Q: The target is a hemerythrin domain-containing protein from Actinomycetes: MKTIDLAEVLTQEHREIDAGIEAFVRSLAAGSVEPDPLVGAMAALRRHIYLEETLLFPPIRHAGMSMPLLVMAKEHGLLWRLMDHLDSLLAAQDVDALQVRCEELQLILDQHNRKEEPIVYPRSAGDLTSEEAQVLAQFVESGSTPDGWVCEAVG

The starting binder is a nanobody: QVQLQESGGGLVQAGGSLRLSCAASGTISIIDIMGWYRQAPGKEREFVATIIYGYRTYYADSVKGRFTISRDNAKNTVYLQMNSLKPEDTAVYYCAVAEMTPDGGEYWGQGTQVTVSS

Here is the predicted structure of the unmutated complex.
Amino acid sequence: MKTIDLAEVLTQEHREIDAGIEAFVRSLAAGSVEPDPLVGAMAALRRHIYLEETLLFPPIRHAGMSMPLLVMAKEHGLLWRLMDHLDSLLAAQDVDALQVRCEELQLILDQHNRKEEPIVYPRSAGDLTSEEAQVLAQFVESGSTPDGWVCEAVG
Amino acid sequence: QVQLQESGGGLVQAGGSLRLSCAASGTISIIDIMGWYRQAPGKEREFVATIIYGYRTYYADSVKGRFTISRDNAKNTVYLQMNSLKPEDTAVYYCAVAEMTPDGGEYWGQGTQVTVSS
């Protein structure tokens, strides 16, 4: 039996990801490179994209939403490539490039989330079967992304 | 309610060109996404090309470099210029449009046949 509001839970994951990126950007502005908040946020974002593309989008697409999900998946590709670039910049400790690319990540993610949250997430209540909703809720609680998985627009 | 009228399909030899058109009419305020999909016999419908917000374009890898999508915003019409056609491009081509809003609709045309003979 499902007792979780999936739209609200997924929206909360967006806020937690946002907060991690923001914490990193604040540390850069204060003259400090403290990577843990960004590394954590990017790991959460990759896991969140996996959840969406494998557990959330397929039933919603089957229920008849095609073009908005195409837009979301293409934007996942932009986010994924940017996260790969940020990983390299962290390794290189290129502070100026980190600042620029993180601000770009924040902008793209904000524009993405402003569409996804009011358009796609409300479908989770009606377009998923009870079994699909239970699988998604279980993933939110304790799931992990398979090693080597990349989002649809990159793979 | 939105109605879509596709035109421009037909029979063409491999290497040839066709231009598809799709005009959207009805009670529309703003269409954010216009695109083309195709379905070959016995296959699932697949994405071909889209133009988003009137300028941002995406293409399936199989058509990139050969097909060009464009839009006439004043007429709510989307075009697909198909060059260097191959037998593998044979399919029914569907126009689709959508609004990126919570209440927005997604509308599909009836399809137009494109047949590429070798």

Where do they meet?

A: On a mostly helical site. Numbering sequentially along each chain, the target offers a hydrophobic patch of Met67, Pro68, Leu70 and Val71, along with polar residues such as Lys74, Glu75, Gln111 and Lys115. All structures and outcomes here are computed predictions, not laboratory measurements.

Q: What does A98I do?

A: The binder's Ala98, in CDR3, rests against target Met67. The change brings a large predicted loss. No reliable pose emerges, perhaps because isoleucine needs too much room.

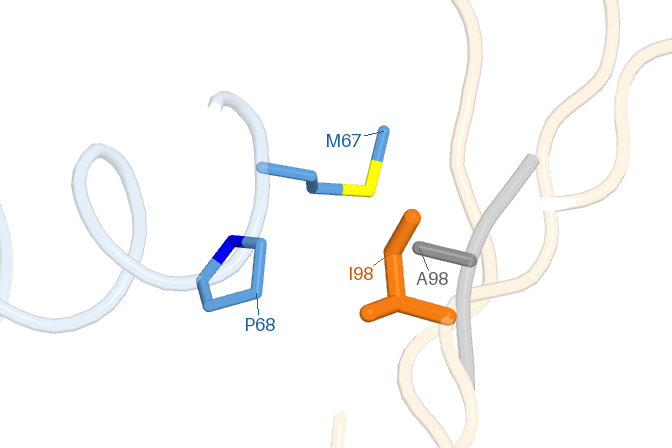
A98I is shown by target Met67 and Pro68, with the old side chain gray, the new one orange and the target blue. Each close-up shows one of several predicted models, with close polar atoms joined by dashes; the text follows the consensus of the predictions, so the two can differ.

Q: And G35R, in CDR1?

A: The binder's Gly35 only grazes target Met67. This design is a far poorer predicted binder and cannot be placed confidently. Arginine probably crowds a spot that had no side chain.

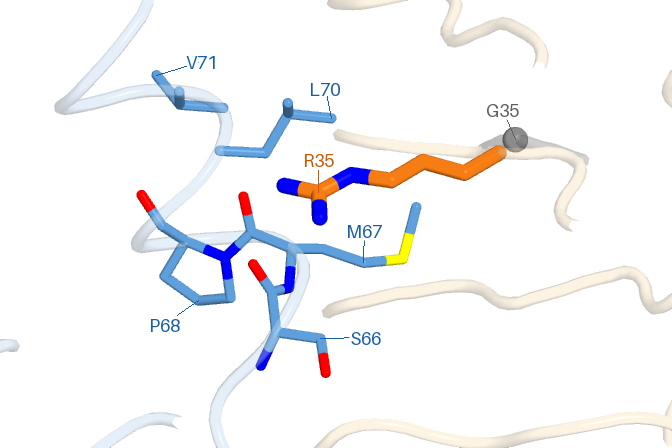
G35R is overlaid on the earlier pose, near target Met67, Leu70 and Val71.

Q: What about T50Y?

A: Thr50, in CDR2, touches target Leu70. Predicted affinity decreases. Tyrosine also reaches target Met67 and Val71, and binder Arg56 gains a hydrogen bond to target Gln111, so the contacts leave the loss unexplained.

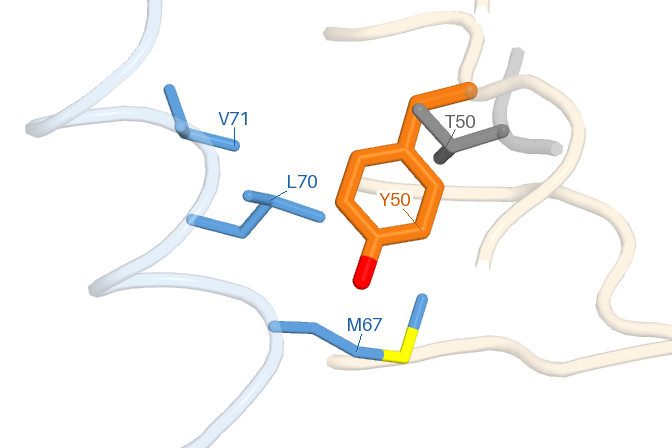
T50Y appears with target Met67, Leu70 and Val71.

Q: How does R56D fare?

A: Arg56, in CDR2, brushes target Leu78. Predicted affinity holds steady, and the start remains the running best. Aspartate finds no lasting contact, suggesting that charge here matters little at this stage.

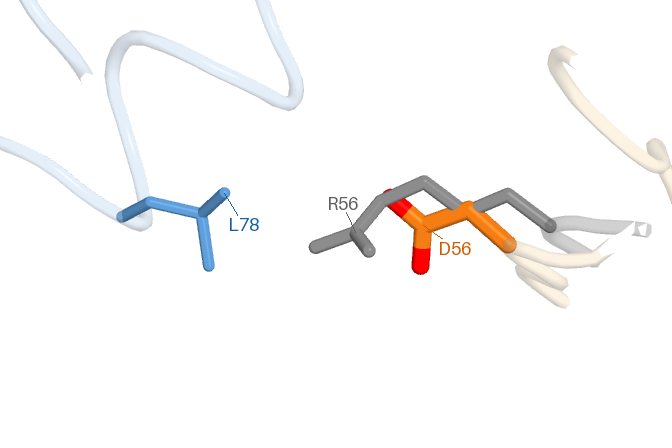
R56D appears beside target Leu78.

Q: And Y53F?

A: Tyr53, also in CDR2, just reaches target Lys115. The modelled interface is about as good, so tyrosine stays. Phenylalanine lies against that lysine, and the hydroxyl seems dispensable in this design.

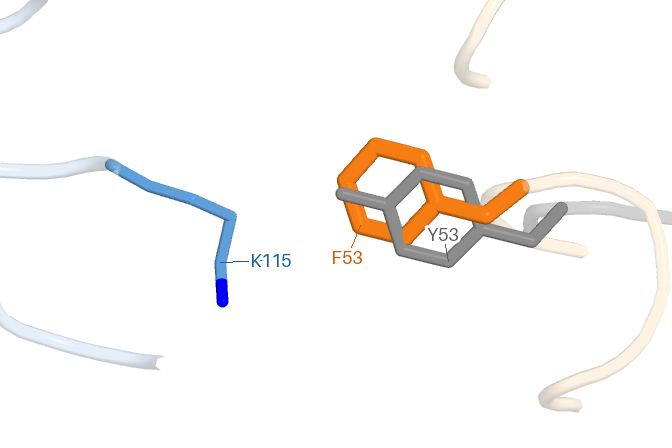
Y53F is drawn with target Lys115.

Q: What happens with M100Y?

A: Met100, in CDR3, nestles among target Pro68, Val71, Lys115 and Ile119. The modelled interface deteriorates sharply, leaving no dependable pose. A rigid ring likely cannot follow this surface as flexible methionine does.

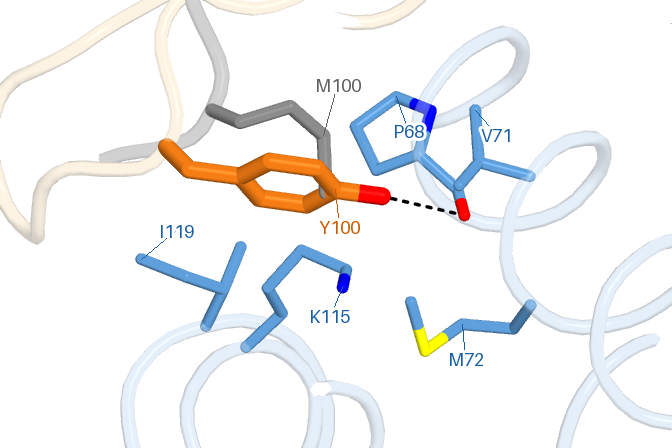
M100Y is shown among target Pro68, Val71, Lys115 and Ile119.

Q: What about I33E?

A: Ile33, in CDR1, contacts target Met67 and Val71. Predicted affinity is essentially unchanged, and isoleucine stays. Glutamate keeps both contacts, possibly through the nonpolar stem of its side chain.

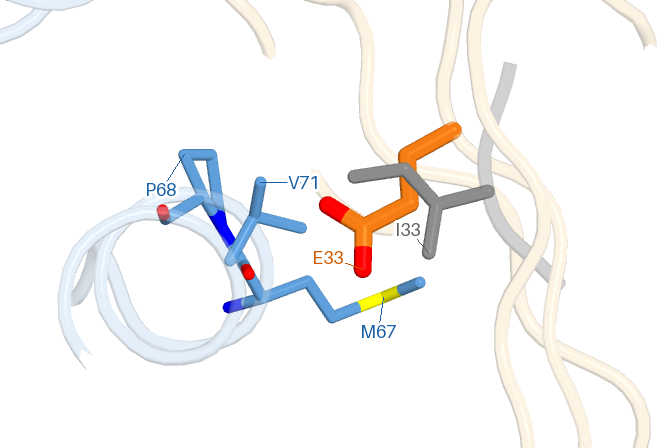
I33E appears with target Met67, Pro68 and Val71.

Q: And V97P?

A: Val97, in CDR3, hardly meets target Met67. This design is expected to be a much weaker binder, with no trustworthy pose. Proline lacks a backbone amide hydrogen and may distort the base of the loop.

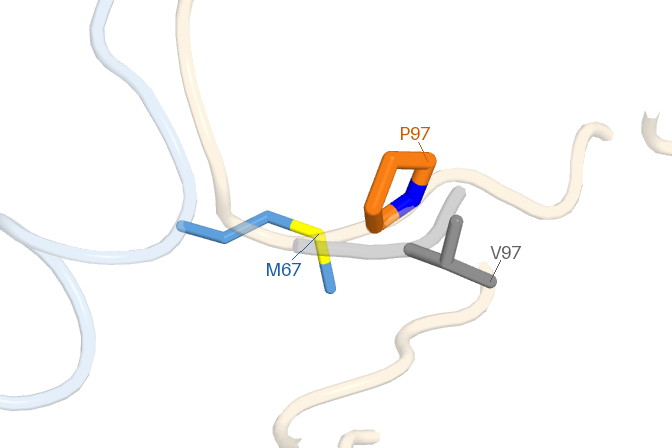
V97P is laid onto the earlier pose beside target Met67.

Q: What does A96Y do?

A: The binder's Ala96 sits against target Met67. Predicted affinity decreases steeply. The binder's placement becomes uncertain, plausibly because the ring takes space that the target's methionine needs.

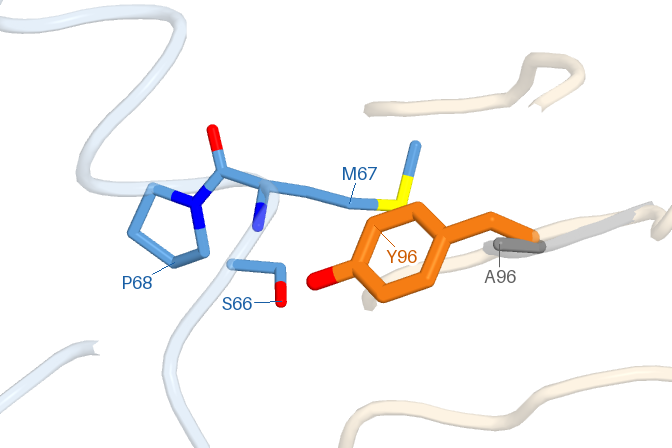
A96Y is overlaid on the earlier pose near target Ser66, Met67 and Pro68.

Q: And Y58W?

A: Tyr58, in CDR2, leans on target Lys74. The modelled interface improves, making this the running best. Tryptophan keeps that contact and adds target Glu75, probably lying across the carbon stems of both side chains.

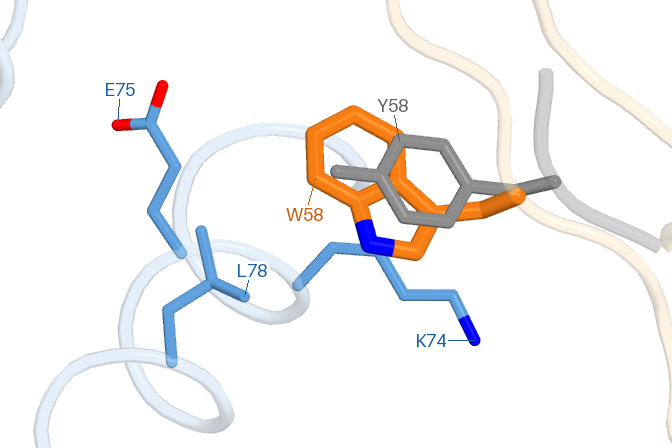
Y58W is drawn with target Lys74, Glu75 and Leu78.

Q: How does A98L fare on that design?

A: The binder's Ala98 adjoins target Met67. The predicted loss is large, and no convincing pose forms. Leucine and isoleucine fare alike, which points to bulk more than branching.

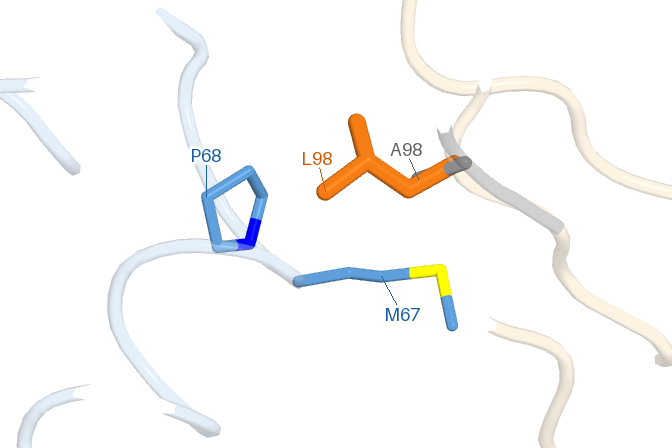
A98L is laid onto the earlier pose by target Met67 and Pro68.

Q: What about V97R?

A: The binder's Val97 makes only glancing contact with target Met67. Predicted affinity increases greatly, so the running best now carries Y58W and V97R. Arginine itself still scarcely touches the target. Elsewhere, binder Tyr37 settles against target Met67, while binder Tyr53 meets target Gln111 and trades packing against target Lys115 for a hydrogen bond. Binder Phe47 and Ile52 leave target Lys74 and Val71, respectively. The benefit looks indirect, perhaps arising from how CDR3 is held.

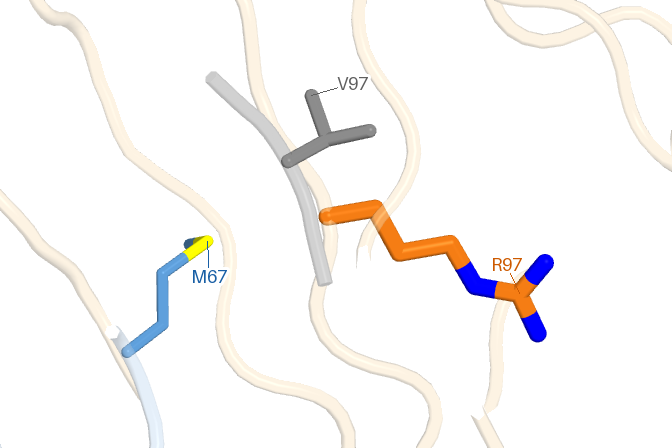
V97R appears beside target Met67.

Q: And I33M?

A: The binder's Ile33 now touches target Met67, Pro68 and Val71. The result is a poorer predicted binder. Methionine keeps these and adds target Lys115, but binder Tyr37 loses target Met67. Its extra reach may disturb nearby packing.

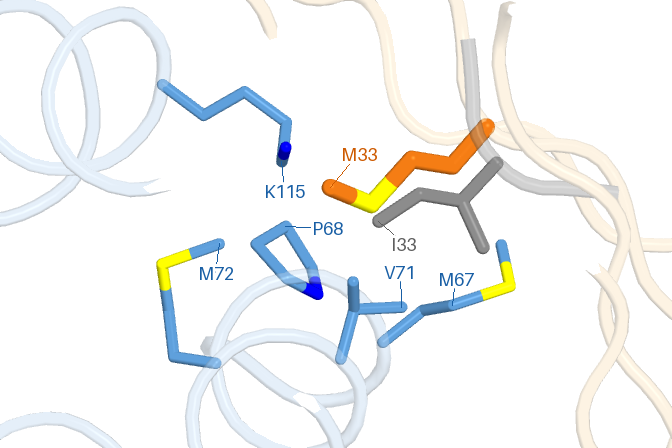
I33M is shown with target Met67, Pro68, Val71 and Lys115.

Q: What happens with W58F?

A: The binder's Trp58 spans target Val71, Lys74, Glu75 and Leu78. Predicted affinity stays level, and tryptophan is retained. Phenylalanine keeps all but Val71. Binder Tyr53 loses its hydrogen bond, while new contacts, including binder Ile52 with target Val71, may compensate. A smaller ring apparently suffices here.

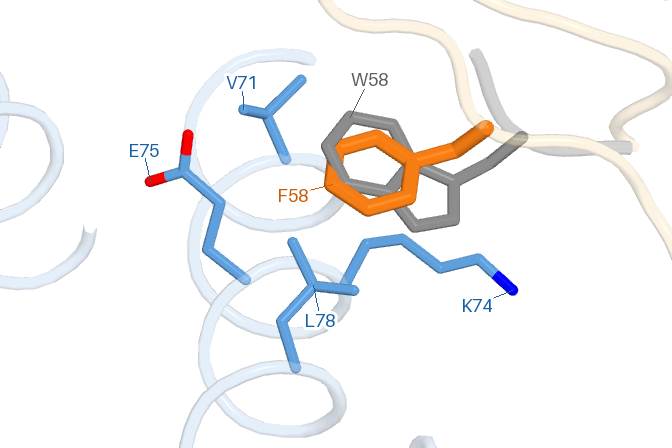
W58F appears with target Val71, Lys74, Glu75 and Leu78.

Q: And R97G?

A: The binder's Arg97 only skims target Met67. The modelled interface deteriorates markedly. Glycine has as little contact, but binder Tyr53 lets go of target Gln111 and Lys115, and binder Ile52 shifts from target Lys115 to Val71. This fits an indirect role for arginine, which flexible glycine may not fill.

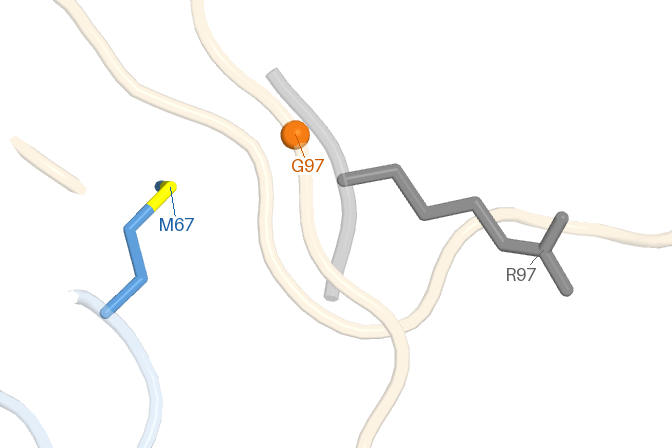
R97G is drawn beside target Met67.

Q: What does Y53D do?

A: The binder's Tyr53 rests on target Gln111 and hydrogen-bonds to target Lys115. The design is expected to be a far weaker binder. Aspartate makes no stable contact, binder Arg56 loses its salt bridge to target Glu75, and binder Trp58 leaves target Leu78. Binder Pro102 gains contacts with target Ile119 and Arg123. Since phenylalanine is tolerated in the starting design, the ring may matter more than the hydrogen bond.

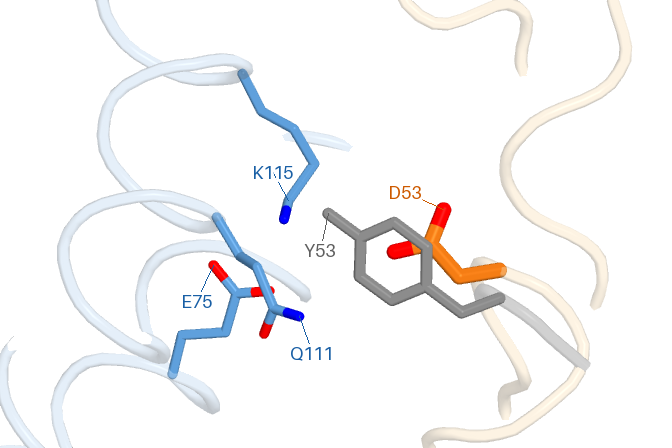
Y53D is shown with target Glu75, Gln111 and Lys115.

Q: How about E106V?

A: Glu106, in CDR3, lies against target Ser66 and Met67 and hydrogen-bonds to their backbone. Predicted affinity decreases sharply. Valine merely brushes target Met67 and Pro68. Its short, nonpolar side chain cannot make those bonds, which likely anchor the loop.

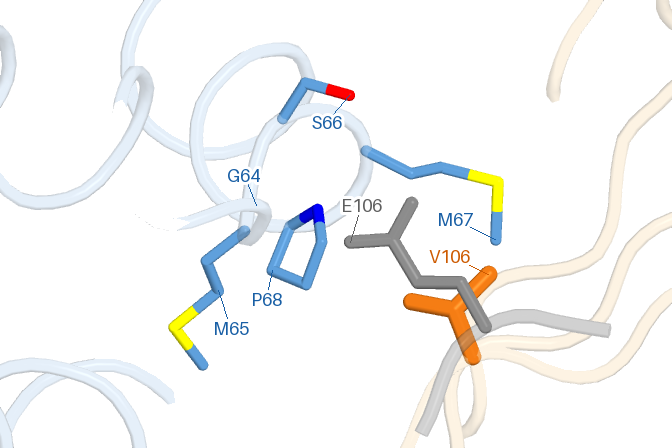
E106V appears with the target stretch from Gly64 to Pro68.

Q: And I33L?

A: The binder's Ile33 covers target Met67, Pro68 and Val71. The change gives a large predicted loss. Leucine touches the same residues, and binder Pro102 gains target Pro122 and Arg123. However, binder Tyr53 loses target Gln111 and Lys115, and binder Arg56 loses its salt bridge. The altered shape may shift the binder, though local contacts do not explain why glutamate is tolerated in the starting design and leucine is not here.

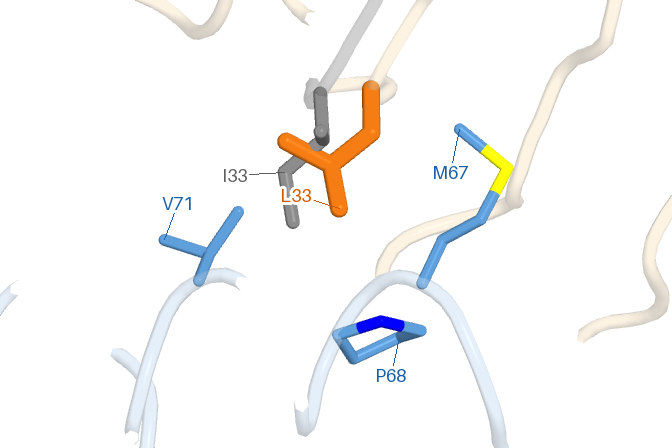
I33L is drawn with target Met67, Pro68 and Val71.

Q: Which design is best overall?

A: The one carrying Y58W and V97R, a far better predicted binder than the start, with a confidently modelled interface: QVQLQESGGGLVQAGGSLRLSCAASGTISIIDIMGWYRQAPGKEREFVATIIYGYRTWYADSVKGRFTISRDNAKNTVYLQMNSLKPEDTAVYYCARAEMTPDGGEYWGQGTQVTVSS

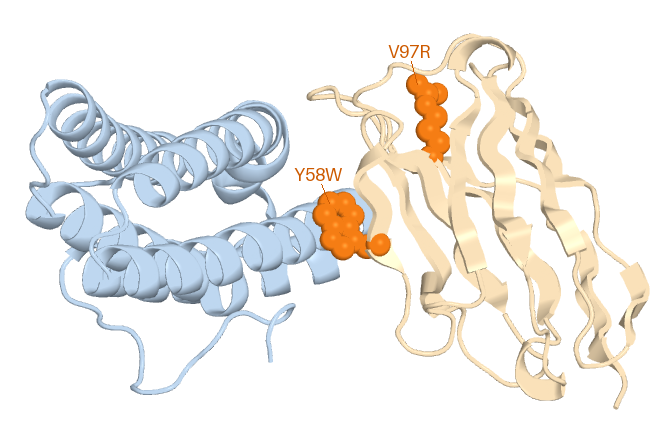
The final complex shows the target in pale blue and the binder in pale orange, with the Y58W and V97R side chains as orange spheres.

Q: What does this target want from a binder?

A: The predictions favor a close fit around target Met67, made by binder Ile33, Tyr37 and the small Ala96 and Ala98, with binder Phe47 on target Leu70. They favor binder Glu106 for bonding to the target's backbone, and flexible Met100 for reaching target Pro68, Lys115 and Ile119.

In CDR2, they prefer aromatic rings: at 53 facing target Gln111 and Lys115, and tryptophan or phenylalanine at 58 across target Lys74, Glu75 and Leu78. Arginine is preferred at binder position 97 despite its minimal contact.

On the binder, they argue against bulk at 35, 96 and 98, tyrosine at 50 or 100, proline or glycine at 97, aspartate at 53, valine at 106, and even leucine or methionine at 33.